# Antibody side chains at a helix-and-loop site on glycerol-3-phosphate dehydrogenase

A binder covering a surface of mixed chemistry must bury greasy side chains without leaving nearby charges and backbone groups unpaired. The site considered here, on Listeria glycerol-3-phosphate dehydrogenase, posed that problem: its helices and loops placed aromatic and aliphatic residues beside carboxylates and amides.

Target sequence, possibly a single domain: MVQKNIDAFIEKKAKEGNNRFGWSLAEGRELAKRYGSNIDHVFTYAQEHKENGTSSLPNSLYAQLHYAIYQEAVIHPVDFLLRRTGYLLFDMPYLLEWKEEVIEDMNNLFQWDAQTKEQLIAELQTQIDDAREPADWH

Starting antibody Fv: VH: QVQLVQSGAEVQKPGASVKVSCKASGYSLADYLINWVRQATGQGLEWMGWMYLDKGYKGYAQKFQGRVTLTRNTSISTAYMELTSLRSEDTAVYYCATINLRPPGGAFRFEYWGQGTLVTVSS VL: DIQLTQSPSSLSASVGDSVTITCRASQGIINNLAWYQQRPGKVPEVLIYAASNLQSGVPSRFSGSGSGTDFTLTISSLQPEDVATYYCQKFLPIPFTFGQGTRLEIK

The predicted pose of the binder on its target:
């Protein structure tokens, strides 16, 4: 009974993400598991991205980033990419593909001074270096 | 219980500088974002800038860029706001205020405010 | 920069009334908006954050609503201690701009 209710919730939210934002069903299931009932807040930011249209981030990544910022007061790229989403540990290729755009989107919001921006980039790079295997990782 | 205690009132001449301190207690430096706001007598609130004391991250309102400098002394949990090239229109009460960054209570709002520091600029 | 315009600039109402103050952003800010009360001679105090969340310890007669560009603060059953100036504030993107304020008096 409890497992069927969790599975039904996940499928319902995956279908909503697909219908509203074009998310794949697989990604929608992943996000429904990650955010639970808070996924409705993530949908709010996905909707804003769809209507605003100014960021080059994928819709689902934008939505997660802005959820972390606005709802949880995240101010560090590392907190988002490691602690909130886990991409640094579990999807390094995706992180490497989008990390510059995440940083730029955050900078558009926070307008960091040059020293602060350099420091945040260096902190992220340190975590990336600590997590990577030599040479055979793409 | 977070407390923000500011330095005392100041009187300055036009062209001078002022440095207001804000000592924070009750939380770790990693848990909050310090903001500076001013209010001229009988007027509204004007945001000046923010600083994350733990690592020194900061940002400024464009109006104050070049005249305001935010600094910190982490060993005494104190933030400083220095405003240079003072003019009579800089006469105001200057507040520090916090955003709580600590989950689950983290959210953008100025939750705690210092008592304010009156800065008077007159010849 | 995104501007916030509050309406009305001032109002007068009786104890027990329901009053509404509005805040309009020049561009969409989703729900990244807070409301503050500043009683005469006091520092500002947060009432509402994220457009609709009541701050702990604030009476339930205060409520917030809205998203995007149009936001409201409602005070139901106005009390004598509600005499204050009320401010909205947006956060990201910076600057963390305040509205110009709404002065509330009891008649």
């Amino acid at each position: 009974m409890v497992q069927k209710n969790i599975d039904a919730f996940i499928e319902k939210k995956a279908k909503e993400g697909n219908n509203r934002f074009g998310w794949s069903l697989a990604e929608g299931r992943e996000l429904a598991k990650r955010y639970g009932s808070n996924i409705d807040h993530v949908f709010t930011y996905a909707q804003e991205h769809k209507e605003n249209g100014t960021s080059s981030l994928p819709n689902s990544l934008y939505a997660q980033l802005h959820y972390a910022i606005y709802q949880e007061a995240v101010i560090h790229p590392v907190d988002f990419l490691l602690r909130r989403t886990g991409y640094l540990l579990f999807d390094m290729p995706y992180l490497l593909e989008w990390k510059e755009e995440v940083i730029e989107d955050m900078n558009n919001l926070f307008q960091w001074d040059a020293q602060t921006k350099e420091q945040l980039i260096a902190e992220l790079q340190t975590q990336i270096d600590d997590a990577r295997e030599p040479a055979d990782w793409h | 219980q977070v407390q923000l205690v500011q330095s005392g009132a100041e009187v300055q001449k036009p062209g001078a500088s002022v440095k207001v301190s804000c000592k924070a207690s009750g939380y770790s430096l990693a848990d909050y974002l310090i903001n500076w706001v001013r209010q001229a007598t009988g007027q509204g609130l004007e945001w000046m800038g923010w600083m994350y004391l733990d690592k020194g991250y900061k940002g400024y309102a464009q109006k104050f860029q070049g005249r305001v400098t935010l600094t910190r002394n982490t060993s005494i949990s104190t933030a400083y706001m220095e405003l240079t090239s003072l003019r009579s229109e800089d006469t105001a009460v200057y507040y520090c205020a916090t955003i709580n960054l600590r989950p689950p209570g983290g959210a953008f709002r100025f939750e705690y405010w210092g008592q304010g520091t009156l800065v008077t600029v007159s010849s | 920069d995104i501007q916030l315009t509050q309406s009305p600039s001032s109002l007068s109402a009786s104890v027990g009334d329901s009053v509404t103050i509005t805040c309009r952003a020049s561009q969409g800010i989703i729900n990244n908006l807070a409301w503050y009360q500043q009683r005469p001679g006091k520092v500002p105090e947060v009432l509402i954050y994220a457009a609709s969340n009541l701050q702990s310890g604030v009476p339930s007669r205060f409520s917030g609503s809205g998203s995007g560009t149009d936001f409201t603060l409602t005070i139901s059953s106005l009390q004598p201690e509600d005499v204050a100036t009320y401010y909205c504030q947006k956060f990201l993107p910076i600057p963390f701009t305040f509205g110009q304020g709404t002065r509330l008096e009891i008649k």

All structures and binding outcomes were computational estimates, and none was measured. Numbering is sequential along each chain rather than by an antibody convention.

Initially, heavy-chain CDR-H2 reached from target Ile75 to Glu123, while CDR-H3 lay against target Ile69, Ala73, Ile75 and Phe110. Light-chain CDR-L1 met target Tyr45, Glu48 and Tyr70, and CDR-L3 covered target Tyr70 and Leu109 through Gln111. Each mutant was made from, and compared with, the best design so far, called the reference.

## 1. Light-chain L92V and P93Y

Predicted binding after light-chain L92V and P93Y was greatly reduced. In CDR-L3, Leu92 had touched target Tyr70, Leu109 and Phe110, whereas the shorter valine reached only Tyr70. Light-chain Tyr93 kept proline's contact with target Leu109 and added a backbone hydrogen bond to Tyr70. Heavy-chain Phe108 also left target Ile69 and Phe110, so thinner hydrophobic coverage may have been the cost. The starting design remained the reference.

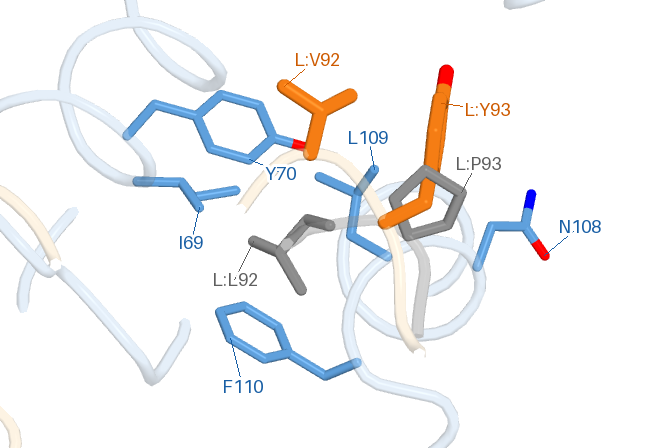
Light-chain L92V and P93Y near target Tyr70, Leu109 and Phe110, with old side chains gray, new ones orange and target residues blue. These views use one predicted model apiece and draw its polar contacts as dashes; the text goes by what most predictions agree on, which may be fewer bonds.

## 2. Heavy-chain A107F and light-chain I30H

Judged against the reference, heavy-chain A107F with light-chain I30H conferred improved predicted binding. In CDR-L1, Ile30 had rested on target Tyr45, Glu48 and Tyr70. Histidine stayed on Tyr45 and hydrogen-bonded to Glu48, plausibly suiting that carboxylate better than a hydrocarbon could. Heavy-chain position 107 in CDR-H3 only grazed the target, before and after. Both changes were carried forward, their contributions unresolved.

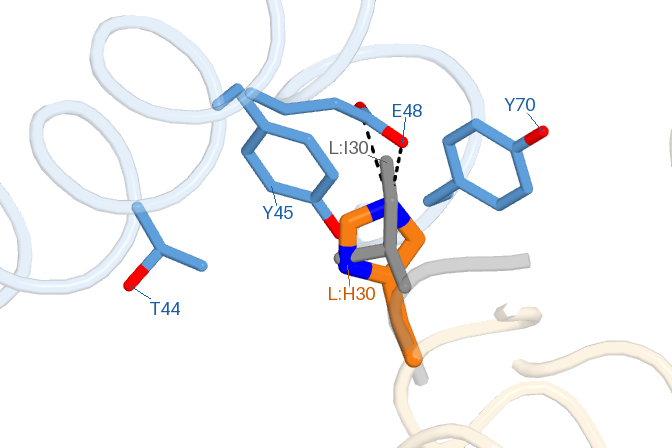
Light-chain I30H beside target Tyr45, Glu48 and Tyr70.

## 3. Heavy-chain Y57F with light-chain N31S and L92K

Per the model, heavy-chain Y57F with light-chain N31S and L92K probably lowered affinity sharply. Heavy-chain Phe57 preserved most of tyrosine's packing but, lacking the hydroxyl, lost the hydrogen bond to target Glu123. Light-chain Lys92 gave up target Leu109 and Phe110, touching Tyr45 and forming a salt bridge with Glu48 instead. Light-chain position 31 lost only a marginal contact. The new ion pair apparently could not offset these losses, and the mutant was discarded.

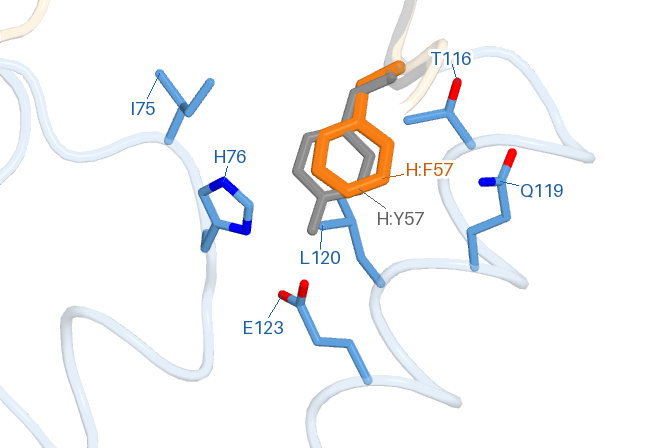
Heavy-chain Y57F near target His76, Thr116, Gln119, Leu120 and Glu123.

## 4. Heavy-chain K55T and G106A

After heavy-chain K55T and G106A, computed binding was reduced, leaving the reference in place. Heavy-chain Lys55 had made a backbone hydrogen bond to target Gln119, but threonine made no lasting contact. In CDR-H3, Gly106 had paired backbone to backbone with target Ala73, which alanine merely brushed. Either lost bond could have mattered.

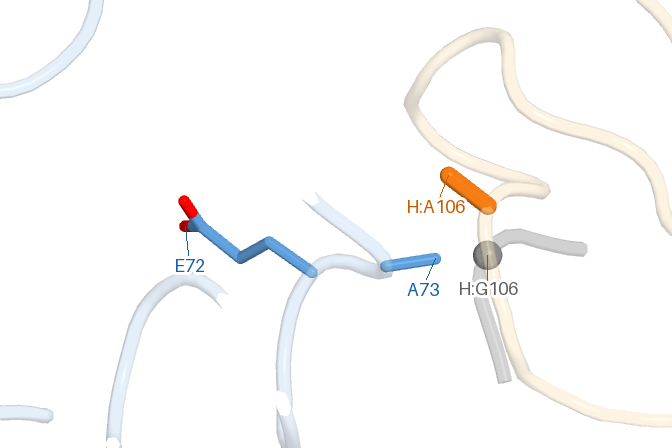
Heavy-chain G106A beside target Glu72 and Ala73.

## 5. Heavy-chain L33F, K55G and Y57R

Relative to the reference, heavy-chain L33F, K55G and Y57R conferred greatly diminished predicted binding. No reliable pose emerged, so the new contacts could not be read. The changes enlarged a CDR-H1 residue that had skimmed target Ile75, removed the CDR-H2 lysine near target Gln119, and replaced the ring lying across target His76 and Leu120. Losing that ring was one possible cause. Nothing was retained.

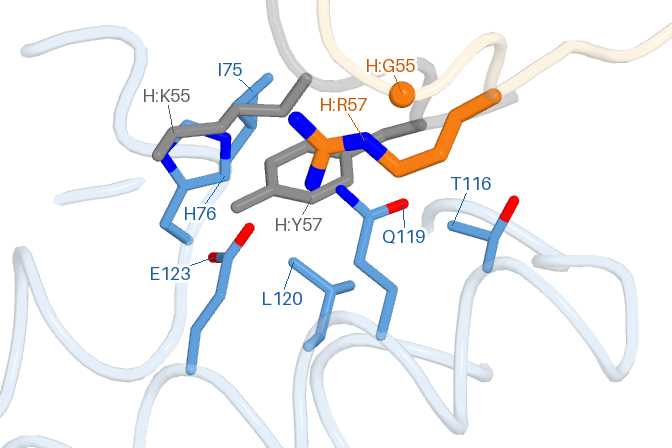
Heavy-chain K55G and Y57R with target His76, Gln119, Leu120 and Glu123.

## 6. Heavy-chain W50L and F108Y

The model suggested that heavy-chain W50L and F108Y lowered affinity. In CDR-H2, Trp50 had covered target Phe110 and Trp112 and hydrogen-bonded to the Phe110 backbone. Leucine, smaller and without the indole NH, kept only Trp112. Heavy-chain Tyr108 traded target Ala73 for Tyr70, bonding to its backbone, but this seemingly did not compensate. The reference stood.

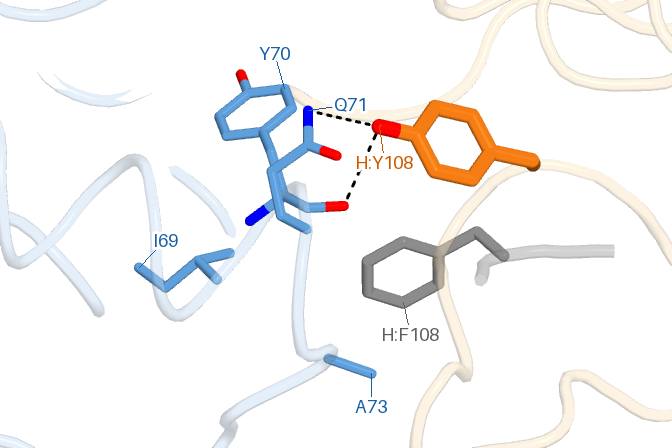
Heavy-chain F108Y near target Tyr70 and Ala73.

## 7. Heavy-chain F107L and light-chain P93Y

Modelled binding after heavy-chain F107L and light-chain P93Y fell steeply, and neither was kept. Heavy-chain Leu107 settled against target Gln71, which phenylalanine had only grazed. Light-chain Tyr93 exchanged proline's contact with target Leu109 for hydrogen bonds to Tyr62 and Tyr70, while light-chain Leu92 lost target Leu109 and Phe110. Mutant 1 had also combined P93Y with that loss, suggesting that proline's rigid ring helped position its neighbour.

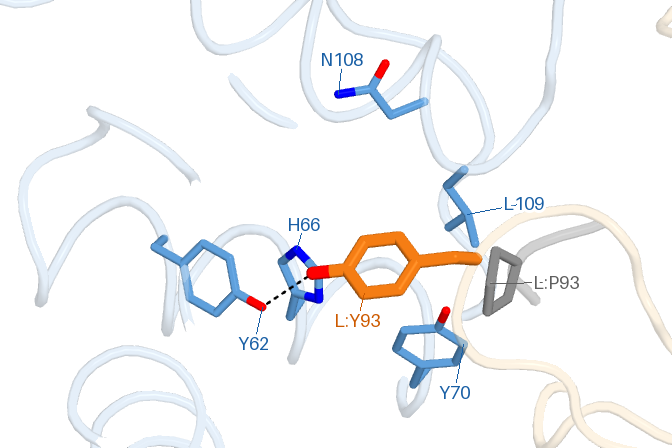
Light-chain P93Y near target Tyr62, Tyr70 and Leu109.

## 8. Heavy-chain P103L and light-chain I29F

Compared with the reference, heavy-chain P103L and light-chain I29F conferred improved computed binding. Neither original residue had engaged the target. Afterwards, heavy-chain Leu103 just reached target Ala73, and light-chain Phe29 still made no stable contact. Light-chain His30 gained packing on target Tyr70, while heavy-chain Trp50 lost packing on Phe110. These contacts did not explain the gain, though altered loop shapes might have. This mutant became the reference.

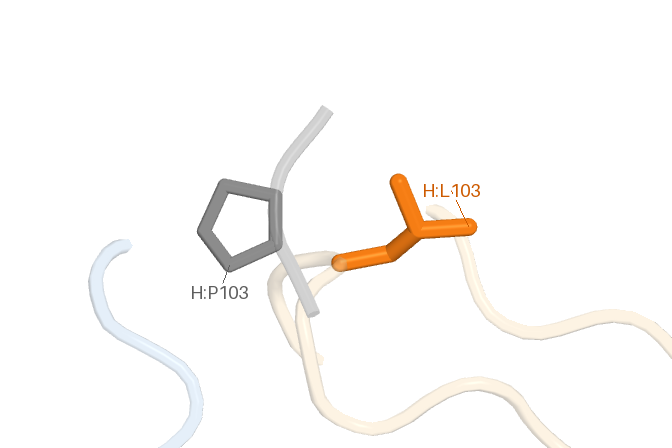
Heavy-chain P103L, with the old binder overlaid on the new pose and no target residue near enough to draw.

## 9. Heavy-chain G105N and G106H

Per the model, heavy-chain G105N and G106H probably left affinity about the same. These CDR-H3 glycines had paired with the backbones of target Ile69 and Tyr70, respectively. Both replacements bonded to the Tyr70 backbone, and the asparagine also leaned on that residue. Main-chain bonding needs no particular side chain, which may explain the tolerance. The glycines stayed.

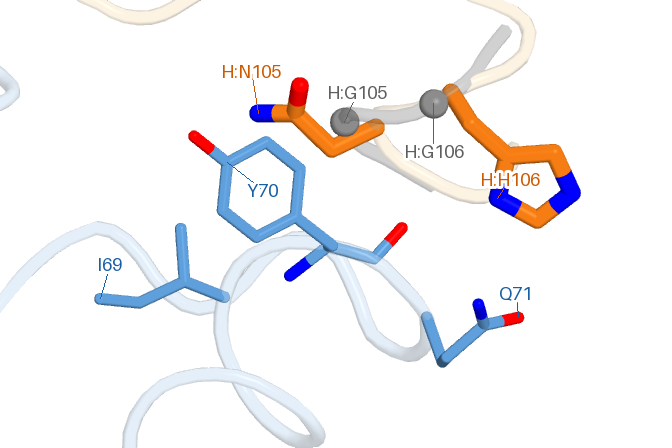
Heavy-chain G105N and G106H beside target Ile69, Tyr70 and Gln71.

## 10. Heavy-chain K58R and light-chain L92I

Binding after heavy-chain K58R and light-chain L92I was predicted to be reduced. Arginine reproduced lysine's salt bridge to target Asp113 and its hydrogen bonds to Asp113, Gln115 and Thr116. Isoleucine kept leucine's partners, adding target Ile69 and a backbone hydrogen bond to Tyr70. The contacts did not account for the decline, and these conservative changes were dropped.

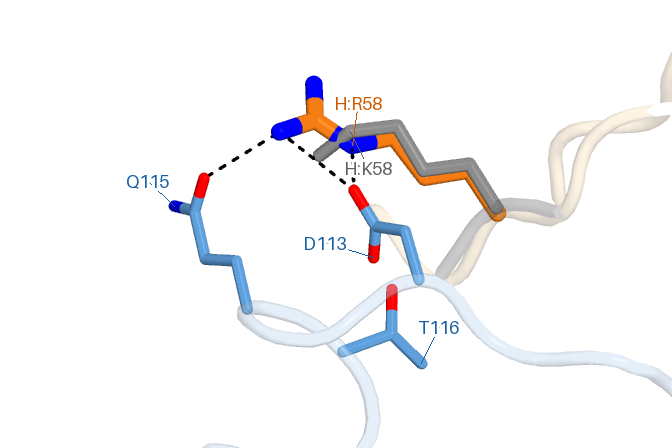
Heavy-chain K58R with target Asp113, Gln115 and Thr116.

## 11. Heavy-chain K58Y and P104F with light-chain I94L

Against the reference, heavy-chain K58Y and P104F with light-chain I94L conferred much weaker predicted binding. Heavy-chain Tyr58 still hydrogen-bonded to target Asp113 but lost the salt bridge and backbone pairing. Heavy-chain Phe104 abandoned proline's contact with target Gln71, and light-chain Leu94 kept its backbone bonds but stopped packing on target Leu109. The pose also shifted, further obscuring the cause. The reference was kept.

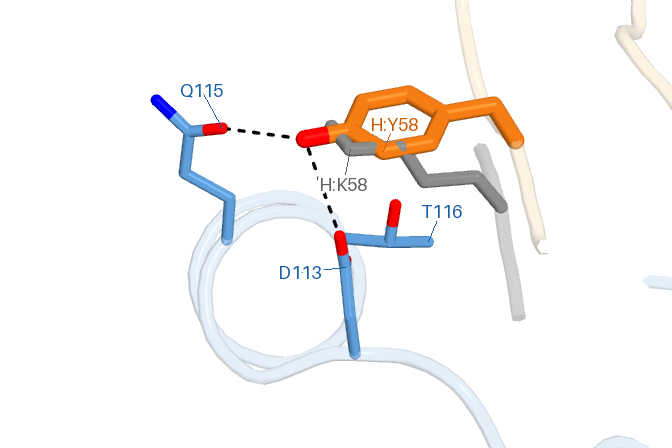
Heavy-chain K58Y with target Asp113, Gln115 and Thr116.

## 12. Heavy-chain K58T with light-chain H30I and F96Y

According to the model, heavy-chain K58T with light-chain H30I and F96Y probably lowered affinity substantially. Short, neutral threonine hydrogen-bonded to target Asp113 but gave up the salt bridge and the reach to Gln115. Restoring light-chain Ile30 removed histidine's hydrogen bonds to target Glu48 and Tyr70. Light-chain position 96 in CDR-L3 stayed clear of the target. Poorer pairing of both carboxylates was a plausible cause, and the mutant was set aside.

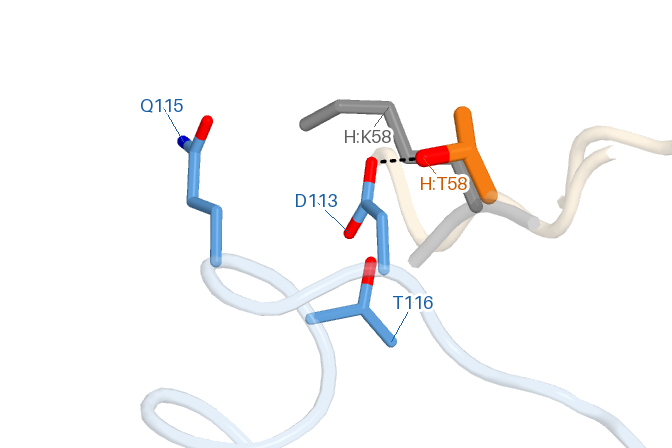
Heavy-chain K58T with target Asp113, Gln115 and Thr116.

## 13. Heavy-chain L29F with light-chain I94F and F96G

Predicted binding after heavy-chain L29F with light-chain I94F and F96G was improved. Light-chain Phe94 kept isoleucine's backbone bonds to target Leu109 and Gln111 and its packing on Phe110 and Gln111, though not on Leu109. The other changed positions made no steady target contact, before or after. Heavy-chain Trp50 regained packing on target Phe110, and light-chain His30 hydrogen-bonded to target Tyr45, so the benefit may have been indirect. All three changes entered the reference.

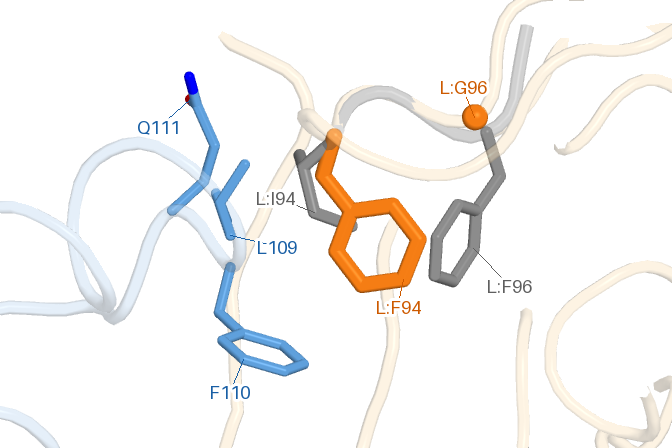
Light-chain I94F and F96G with target Leu109, Phe110 and Gln111.

## 14. Heavy-chain K58A and G59K

Judged against the reference, heavy-chain K58A and G59K conferred greatly diminished modelled binding. Alanine lost lysine's whole network with target Asp113, Gln115 and Thr116. The lysine next door, replacing a glycine that had barely met the target, bonded to the target Gln111 backbone instead. Heavy-chain Trp50 also lost target Phe110 and Trp112. Moving the charge one position apparently could not preserve this region, and neither change was kept.

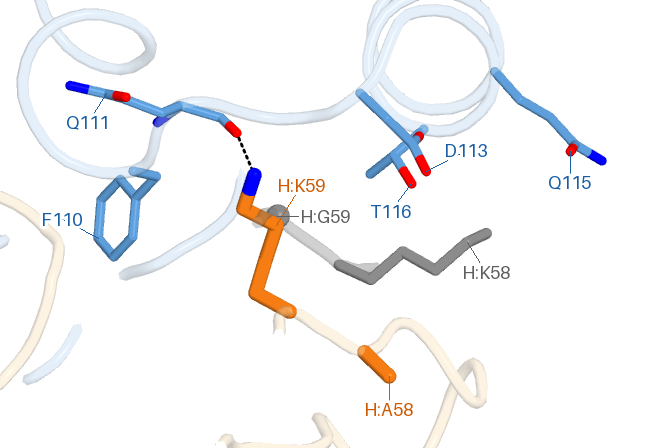
Heavy-chain K58A and G59K near target Phe110, Gln111, Asp113, Gln115 and Thr116.

## What the predictions favored at this site

Mutant 13 was the best design, with a confidently modelled interface and far better predicted binding than the start. It carried heavy-chain L29F, P103L and A107F, and light-chain I29F, I30H, I94F and F96G.

Final sequence: VH: QVQLVQSGAEVQKPGASVKVSCKASGYSFADYLINWVRQATGQGLEWMGWMYLDKGYKGYAQKFQGRVTLTRNTSISTAYMELTSLRSEDTAVYYCATINLRLPGGFFRFEYWGQGTLVTVSS VL: DIQLTQSPSSLSASVGDSVTITCRASQGFHNNLAWYQQRPGKVPEVLIYAASNLQSGVPSRFSGSGSGTDFTLTISSLQPEDVATYYCQKFLPFPGTFGQGTRLEIK

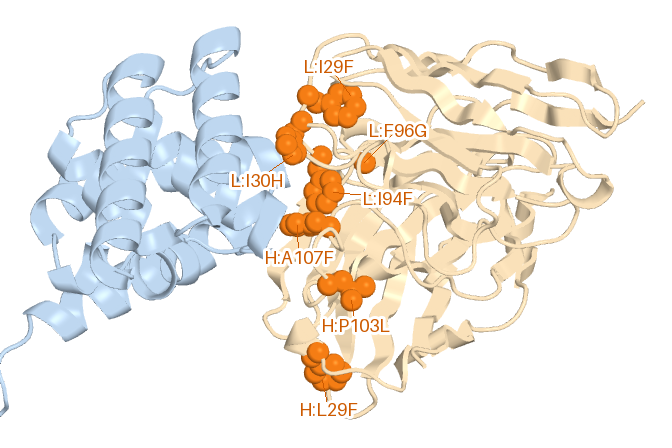
The final complex, with the target pale blue, the binder pale orange and side chains differing from the start as orange spheres.

Because changes always came in groups, each positional preference remained an inference. Over target Tyr70, Leu109, Phe110 and Trp112, the predictions favored hydrophobic cover from light-chain Leu92, Pro93 and Phe94 and heavy-chain Trp50 and Phe108. Heavy-chain Leu101 and Phe107 extended that cover across target Ile69, Ala73 and Ile75.

At the target's carboxylates, they favored matched polar partners: light-chain His30 for Glu48, heavy-chain Lys58 for Asp113, and heavy-chain Tyr57 for Glu123, with its ring against His76 and Leu120.

They disfavored combinations that replaced heavy-chain Trp50, Lys55, Tyr57 or Lys58, or light-chain Leu92 or Pro93, even conservatively. New hydrogen bonds or salt bridges were best not sought at the expense of packing on target Leu109 and Phe110.